# Nanobody substitutions at a loop-rich site on GlmU

An aspartate sits in one of the loops of this site, and three side chains of the starting nanobody form hydrogen bonds with it. The target is GlmU from Actinomycetota, the bifunctional UDP-N-acetylglucosamine diphosphorylase/glucosamine-1-phosphate N-acetyltransferase. Nothing here rests on measurement, as every structure and outcome is computed.

Target sequence, possibly a single domain: MNDRWQLALAERELRARINKQWLANGVTMVDPRQTFIDVTVQIGKDVTLLPGTILQGATVIGDNCEIGPNTRLIDTVVGSGSHVESTVARTSTIGKNAHVGPFANLEPRSSVADNAITSSFYDGQQ

Starting nanobody: EVQLVESGGGLVQPGGSLRLSCAASGFTFSSATMSWVRQAPGKGLEWIGTIGYNGRTNYNPSLKSLVTISRDNSKNTLYLQMNSLRAEDTATYYCAAIVYYSDSSGFDAKRYWGQGTTVTVSS

The predicted pose of the binder on its target:
């Protein structure tokens, strides 16, 4: 039990350090305590992350994006100027100036075109 | 032209180990972020893990104890070490590269895929 508690404390500290670095680099976070960014993620300038945002793996967020709330992106590329809301995306590509969600599901190798506006509950497949 | 070529797949018995390689060319390997994903027969792709250009790793929590990702920038090669293999690990394994760039639209990246290598775990 102590090992799991100690692991959780270490992860909380790592999260704070990662988020502090991104905040210093011009990323806006509405709630850093509910913003989870893996060390392998890259984020552009003037990006806003809303609460419940989880960015994992090789995820890339282009400049001027708004991500969240309640959005999990795994190994997903998001083009500049896009808005991604309440979406789960895995190994997928979202183009520039796209609006995705709410409640979208992007399966691996799927893509959302530049300037696309998805419906609610959009199910993107390869 | 970007190329990613996986190798090292084949037949392995349950409980065994296997190391897959991904040879990369056509981009600056040391500046790219690399991932492994797999696809079991009839299933969707599953993310295994990622290694950043700085060598730091992150893994799918369900696979974390079974796999290790490494890279050798002098050989432009990405590796996946798998241990204690089970029949459910039978899949085609793909490497992917995320290559960063900036253009007039700002910071962005392109993803490139390998052709895959097949691992079969059976007695």
């Amino acid at each position: 039990m102590n090992d799991r508690w100690q692991l959780a404390l270490a992860e909380r500290e790592l999260r704070a350090r990662i988020n502090k670095q991104w905040l210093a680099n011009g990323v806006t976070m509405v709630d850093p305590r509910q913003t989870f960014i893996d060390v392998t993620v890259q984020i552009g300038k003037d990006v806003t992350l809303l609460p419940g945002t989880i960015l994992q793996g090789a995820t890339v967020i282009g400049d001027n994006c708004e991500i969240g709330p309640n959005t999990r992106l795994i190994d997903t590329v998001v083009g500049s100027g896009s808005h991604v809301e309440s979406t789960v995306a895995r190994t997928s590509t979202i183009g520039k100036n796209a609006h995705v969600g709410p409640f979208a599901n992007l399966e691996p190798r799927s893509s959302v075109a530049d300037n696309a506006i998805t419906s609610s509950f959009y199910d993107g497949q390869q | 032209e970007v190329q990613l070529v996986e190798s090292g797949g084949g037949l392995v018995q349950p409980g065994g180990s296997l190391r897959l390689s991904c040879a990369a060319s056509g981009f600056t390997f040391s500046s790219a972020t690399m991932s492994w994903v797999r696809q079991a027969p009839g299933k969707g792709l599953e993310w295994i893990g990622t290694i950043g250009y700085n060598g730091r790793t992150n893994y799918n929590p369900s696979l974390k104890s079974l796999v290790t990702i490494s890279r050798d920038n002098s050989k432009n090669t990405l590796y996946l070490q798998m241990n204690s293999l089970r029949a459910e690990d039978t899949a085609t394994y793909y490497c992917a590269a995320i290559v960063y760039y900036s253009d007039s639209s700002g910071f962005d990246a392109k993803r490139y895929w390998g052709q895959g290598t097949t691992v079969t775990v059976s007695s």

Numbering is sequential along each chain and follows no antibody scheme. The aspartate is target Asp75, reached by binder Ser35, Thr50 and Arg111. The binder's CDR2 lies against target Asp38, Val39 and Thr40, while its CDR3 covers target Val60 and extends to Lys96.

## 1. Positions 56 and 58

The first candidate changes arginine 56 to serine and asparagine 58 to lysine, both in CDR2, and predicted binding is stronger. Ser56 rests against target Val39, as the arginine did. Lys58 replaces a hydrogen bond to target Asp38 with a salt bridge, while binder Tyr53 stops packing against target Gln42. The charge pairing may help, but neither substitution is tested alone. Both are carried forward.

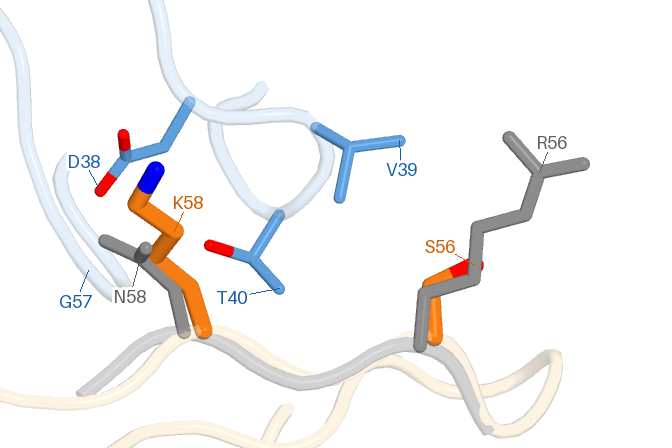
Arginine 56 to serine and asparagine 58 to lysine, with old side chains in gray, new ones in orange, and target Asp38, Val39, Thr40 and Gly57 in blue. In every panel, a dashed line is a polar contact in that particular model; only those that persist from model to model count as bonds in the text.

## 2. Position 101

Changing tyrosine 101 to tryptophan in CDR3 makes predicted binding much weaker than for the best design so far. The tyrosine only grazes target Lys96, yet the candidate cannot be placed reliably on the target. That faint contact does not explain the loss, though the larger ring might disturb the loop's shape. Tyr101 stays.

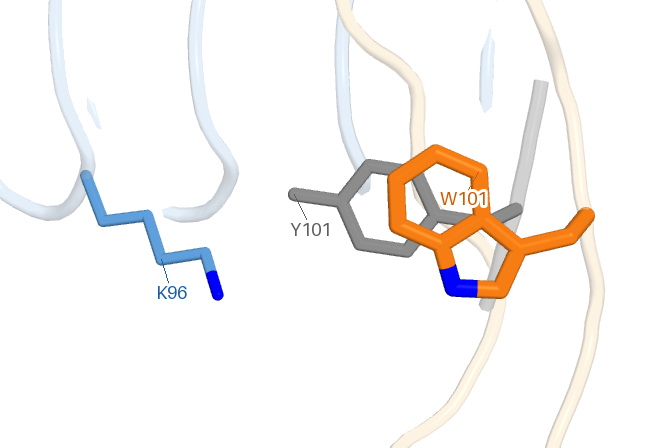
Tyrosine 101 to tryptophan, overlaid on the earlier pose beside target Lys96.

## 3. Position 109

With alanine 109 changed to leucine in CDR3, predicted binding is far weaker. The alanine's methyl group lies against target Val60, and the leucine candidate has no dependable binding geometry. Leucine suits a valine neighbour chemically, so lack of room is the likelier problem. Ala109 is kept.

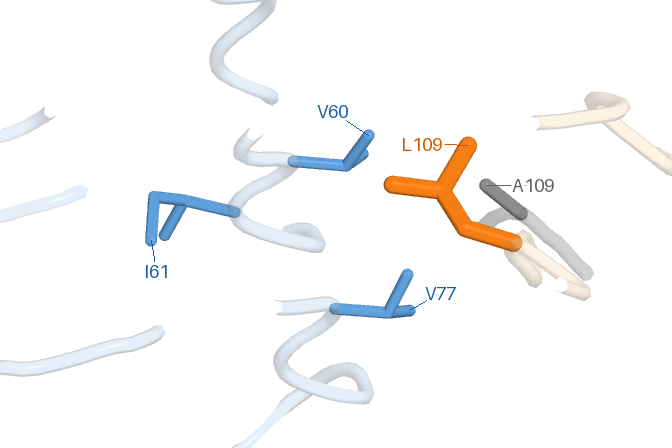
Alanine 109 to leucine, overlaid on the earlier pose with target Val60, Ile61 and Val77.

## 4. Positions 58 and 111

This candidate returns lysine 58 to asparagine and changes arginine 111 to leucine in CDR3. Predicted binding is much weaker. Asn58 trades the salt bridge with target Asp38 for a hydrogen bond. Leu111 touches target Thr91 and Ser92 but cannot make the arginine's hydrogen bonds to Thr93 and the backbones of Asp75 and Ser92. Binder Leu45, Trp47 and Thr50 also lose contacts. The missing polar network is a plausible cause, although the two effects cannot be separated. Neither substitution is kept.

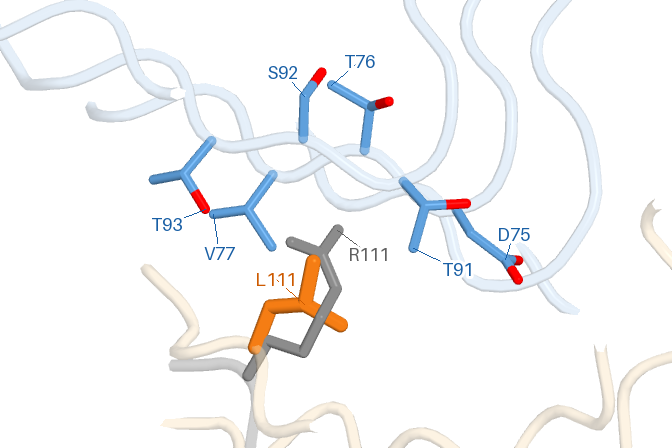
Arginine 111 to leucine among target Asp75, Thr91, Ser92 and Thr93.

## 5. Position 98

Changing isoleucine 98 to methionine, near the start of CDR3, strengthens predicted binding. Isoleucine reaches only target Ala58, whereas methionine also meets Val60 and Val77. Its longer, flexible side chain appears to fit this nonpolar patch better than branched isoleucine does. Met98 joins the best design so far.

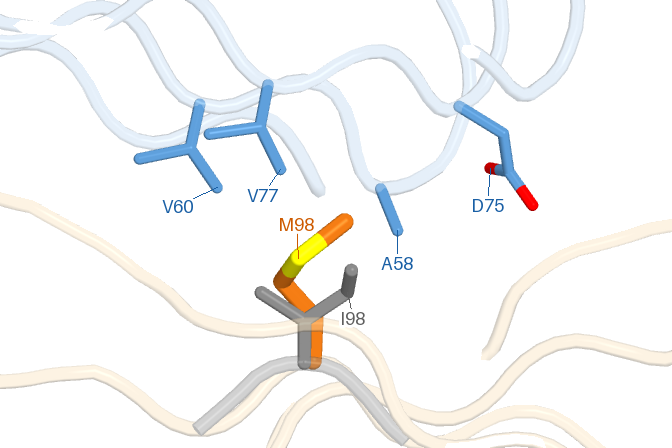
Isoleucine 98 to methionine beside target Ala58, Val60, Asp75 and Val77.

## 6. Position 98

Next comes methionine 98 to proline, and predicted binding is weaker. Proline keeps target Ala58 and Val60 but loses Val77. Other CDR3 contacts shift: binder Phe107 and Asp108 gain hydrogen bonds, while Phe107 leaves target Ile43 and binder Arg111 loses its hold on target Thr91 and Ser92. Proline's constrained backbone may be reshaping the loop. Met98 remains.

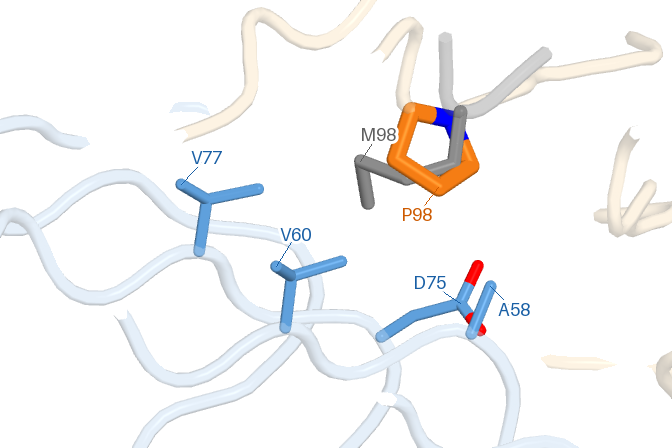
Methionine 98 to proline with target Ala58, Val60, Asp75 and Val77.

## 7. Position 58

Taking lysine 58 to tyrosine in CDR2 weakens predicted binding sharply. The charge that paired with target Asp38 is removed, and no trustworthy model of the complex emerges. A rigid aromatic ring may be hard to accommodate here, but there are no contacts to confirm this. The candidate is set aside.

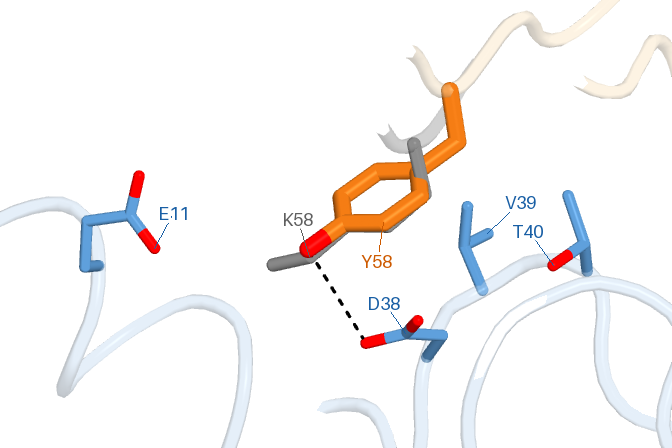
Lysine 58 to tyrosine near target Glu11, Asp38, Val39 and Thr40.

## 8. Positions 58 and 100

Lysine 58 to isoleucine, together with tyrosine 100 to phenylalanine in CDR3, gives weaker predicted binding. Ile58 sits against target Asp38 and Thr40, putting a branched hydrocarbon where the salt bridge was. Phe100 lacks the tyrosine's hydroxyl but retains its contacts with target Gln42 and Val60. The visible contact change is at position 58, yet either substitution could be responsible. Both are dropped.

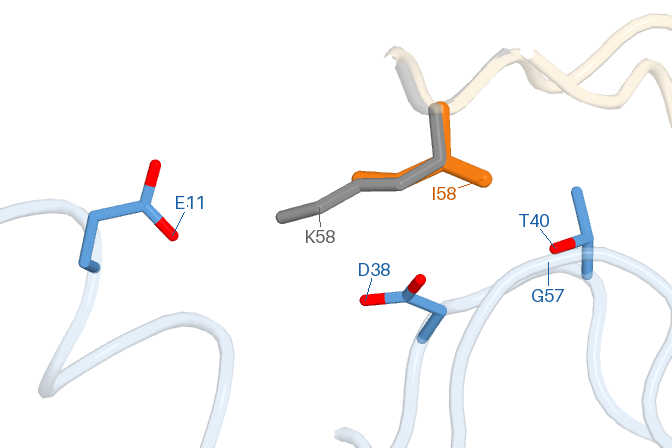
Lysine 58 to isoleucine near target Glu11, Asp38, Thr40 and Gly57.

## 9. Position 103

When aspartate 103 in CDR3 changes to glutamine, predicted binding becomes far weaker. The aspartate forms a salt bridge with target Lys96, whereas the neutral glutamine finds no lasting partner. Nearby, binder Ser105 loses both its contact with Lys96 and its backbone hydrogen bond to target Ser80. The charge pair probably anchors this stretch of the loop. Asp103 is retained.

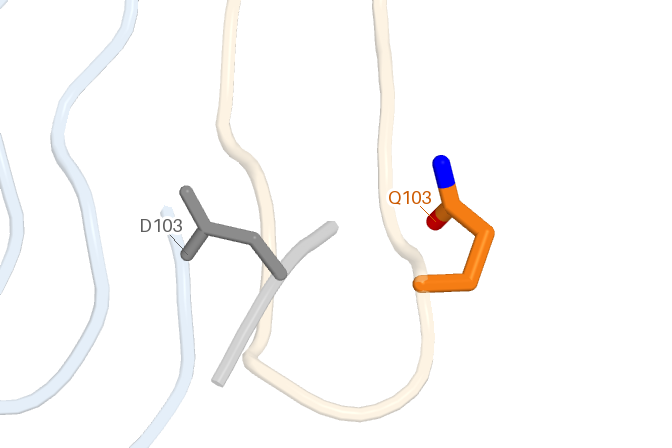
Aspartate 103 to glutamine, with the old binder overlaid on the new pose and no target residue close enough to draw.

## 10. Position 100

The substitution of tyrosine 100 to isoleucine leaves predicted binding weaker. Isoleucine still touches target Gln42 and Val60, but binder Asp103 loses its salt bridge, and binder Thr50 and Ser105 each lose a hydrogen bond. This suggests that the tyrosine helps position other parts of the interface. Tyr100 stays.

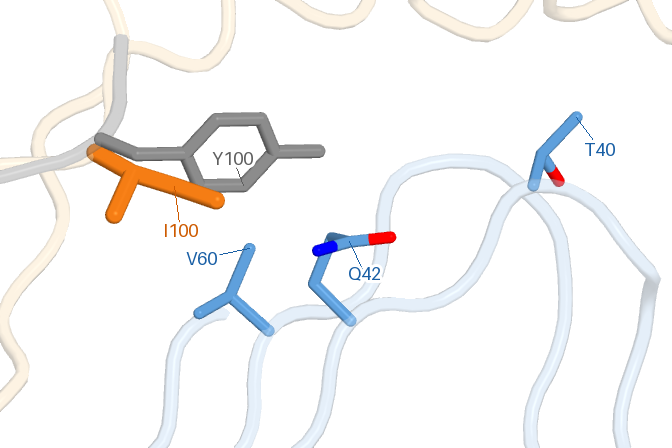
Tyrosine 100 to isoleucine beside target Thr40, Gln42 and Val60.

## 11. Position 58

Changing lysine 58 to alanine makes predicted binding stronger. The alanine still touches target Asp38, without a salt bridge, and framework Trp47 of the binder gains contact with target Gln56. The bridge is therefore dispensable in the model. It may repay too little of the cost of immobilizing and desolvating a lysine, and a small side chain may let its neighbours settle closer. The alanine is carried forward.

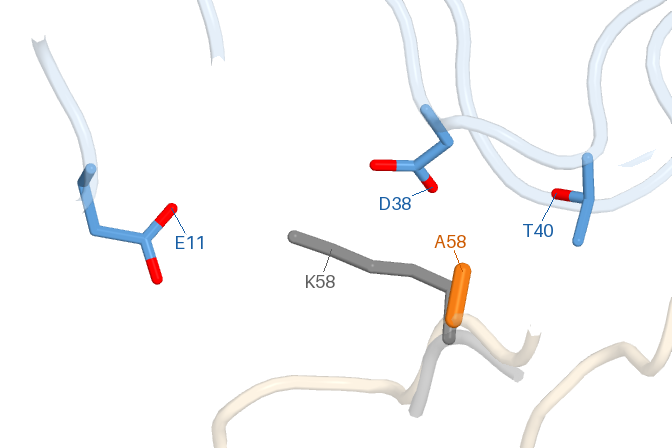
Lysine 58 to alanine near target Glu11, Asp38 and Thr40.

## 12. Position 98

With methionine 98 changed to threonine, predicted binding is about the same. Threonine only brushes target Ala58 and Val60 and misses Val77, which binder Ala109 and Arg111 now contact. Arg111 also gains a salt bridge with target Asp75 while giving up contacts with Thr91, Ser92 and Thr93. This rearrangement may offset the lost packing, so side-chain reach alone does not account for position 98. The best design so far keeps Met98.

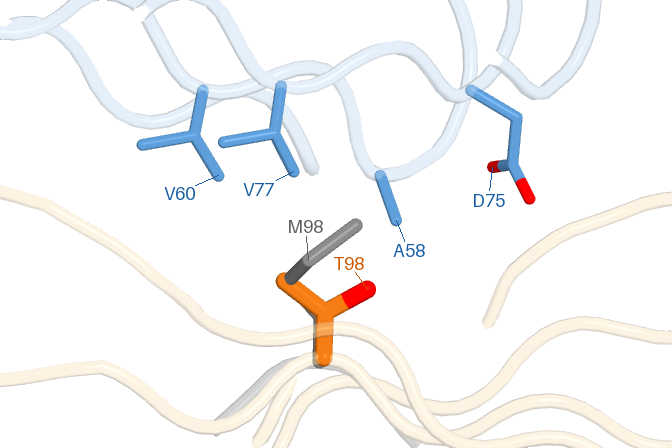
Methionine 98 to threonine beside target Ala58, Val60, Asp75 and Val77.

## 13. Positions 58 and 109

This candidate changes the binder's alanine 58 to histidine and alanine 109 to valine, and predicted binding is much weaker. The alanines lie against target Asp38 and Val60 respectively, and with both enlarged, no convincing placement is found. Crowding at either spot would fit the earlier tyrosine and leucine results, but the pair does not show which matters. Both alanines remain.

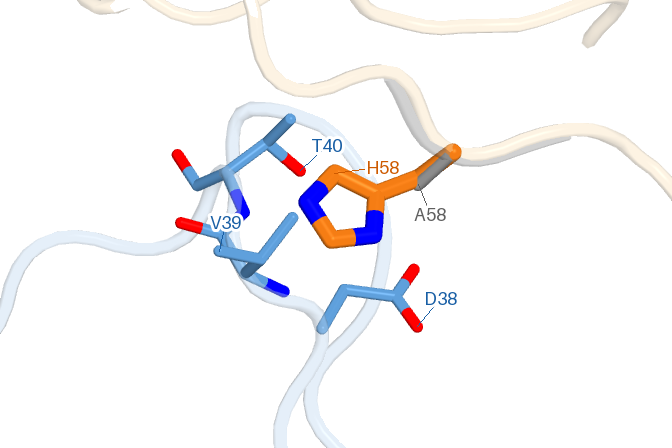
Binder alanine 58 to histidine, overlaid on the earlier pose with target Asp38, Val39 and Thr40.

## 14. Positions 50 and 57

In CDR2, threonine 50 to serine and threonine 57 to tyrosine leave predicted binding essentially unchanged. Serine retains a hydroxyl, and the hydrogen bonds to target Asp75 and the target Ala58 backbone persist, although packing against that alanine is lost. Position 57 hardly reaches target Val39 and Thr40 with either side chain, which may explain its tolerance. Neither substitution is adopted.

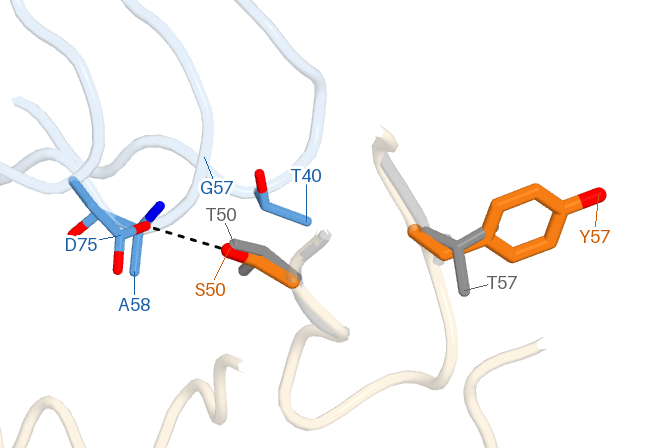
Threonine 50 to serine and threonine 57 to tyrosine, with target Thr40, Gly57, Ala58 and Asp75.

## 15. Position 109

Changing alanine 109 to serine weakens predicted binding greatly. Only a hydroxyl is added to the methyl that touches target Val60, yet the complex can no longer be modelled with confidence. Together with the leucine result, this suggests a tight, nonpolar space with little tolerance for extra bulk or a buried polar group. Ala109 stays.

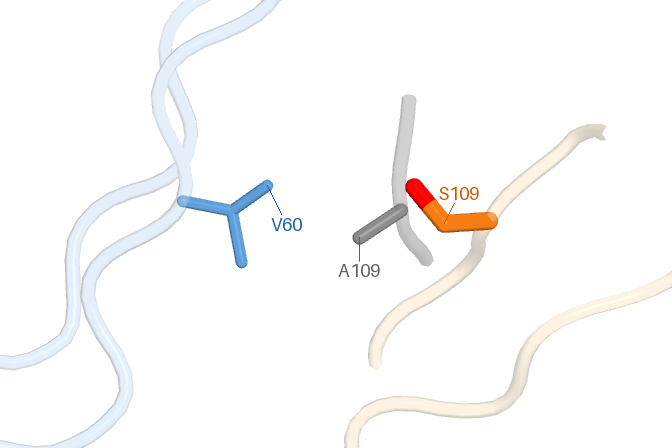
Alanine 109 to serine, overlaid on the earlier pose beside target Val60.

## The best design overall

Candidate 11 ranks highest, with a confidently modelled interface and far stronger predicted binding than the start. It differs by arginine 56 to serine, asparagine 58 to alanine and isoleucine 98 to methionine.

Final sequence: EVQLVESGGGLVQPGGSLRLSCAASGFTFSSATMSWVRQAPGKGLEWIGTIGYNGSTAYNPSLKSLVTISRDNSKNTLYLQMNSLRAEDTATYYCAAMVYYSDSSGFDAKRYWGQGTTVTVSS

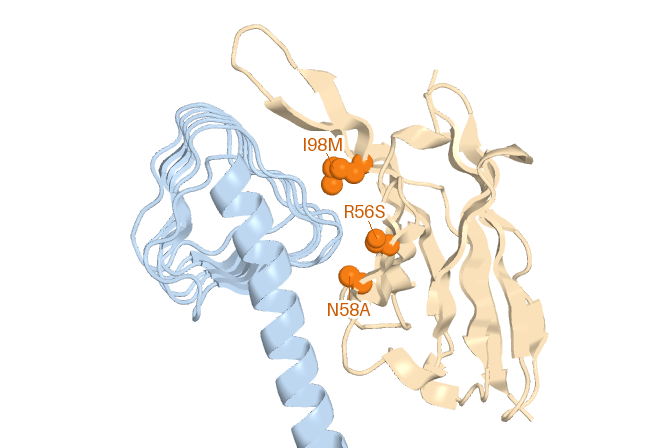
The whole final complex, with the target in pale blue, the binder in pale orange and the side chains that differ from the start as orange spheres.

## What this target wants from a binder

The predictions favor a CDR3 that fits closely around target Val60, with alanine at binder position 109 and tyrosine at 100. Methionine at 98 spans the nonpolar patch, although threonine does about as well. Around this patch they favor an acidic residue at binder 103 facing target Lys96, and probably arginine at 111 for its hydrogen bonds.

In CDR2, they favor a small side chain at 58, even over a salt bridge. Serine serves at 56, though it is never tested alone, and either threonine or serine at 50 can bond to target Asp75. Binder Thr33, Ser35 and Phe107 and framework Leu45, Trp47 and Trp113 also carry the modelled interface, but are never varied.

The predictions argue against leucine or serine at 109, tryptophan at 101, isoleucine at 100, proline at 98, an aromatic ring at 58 and loss of the charge at 103.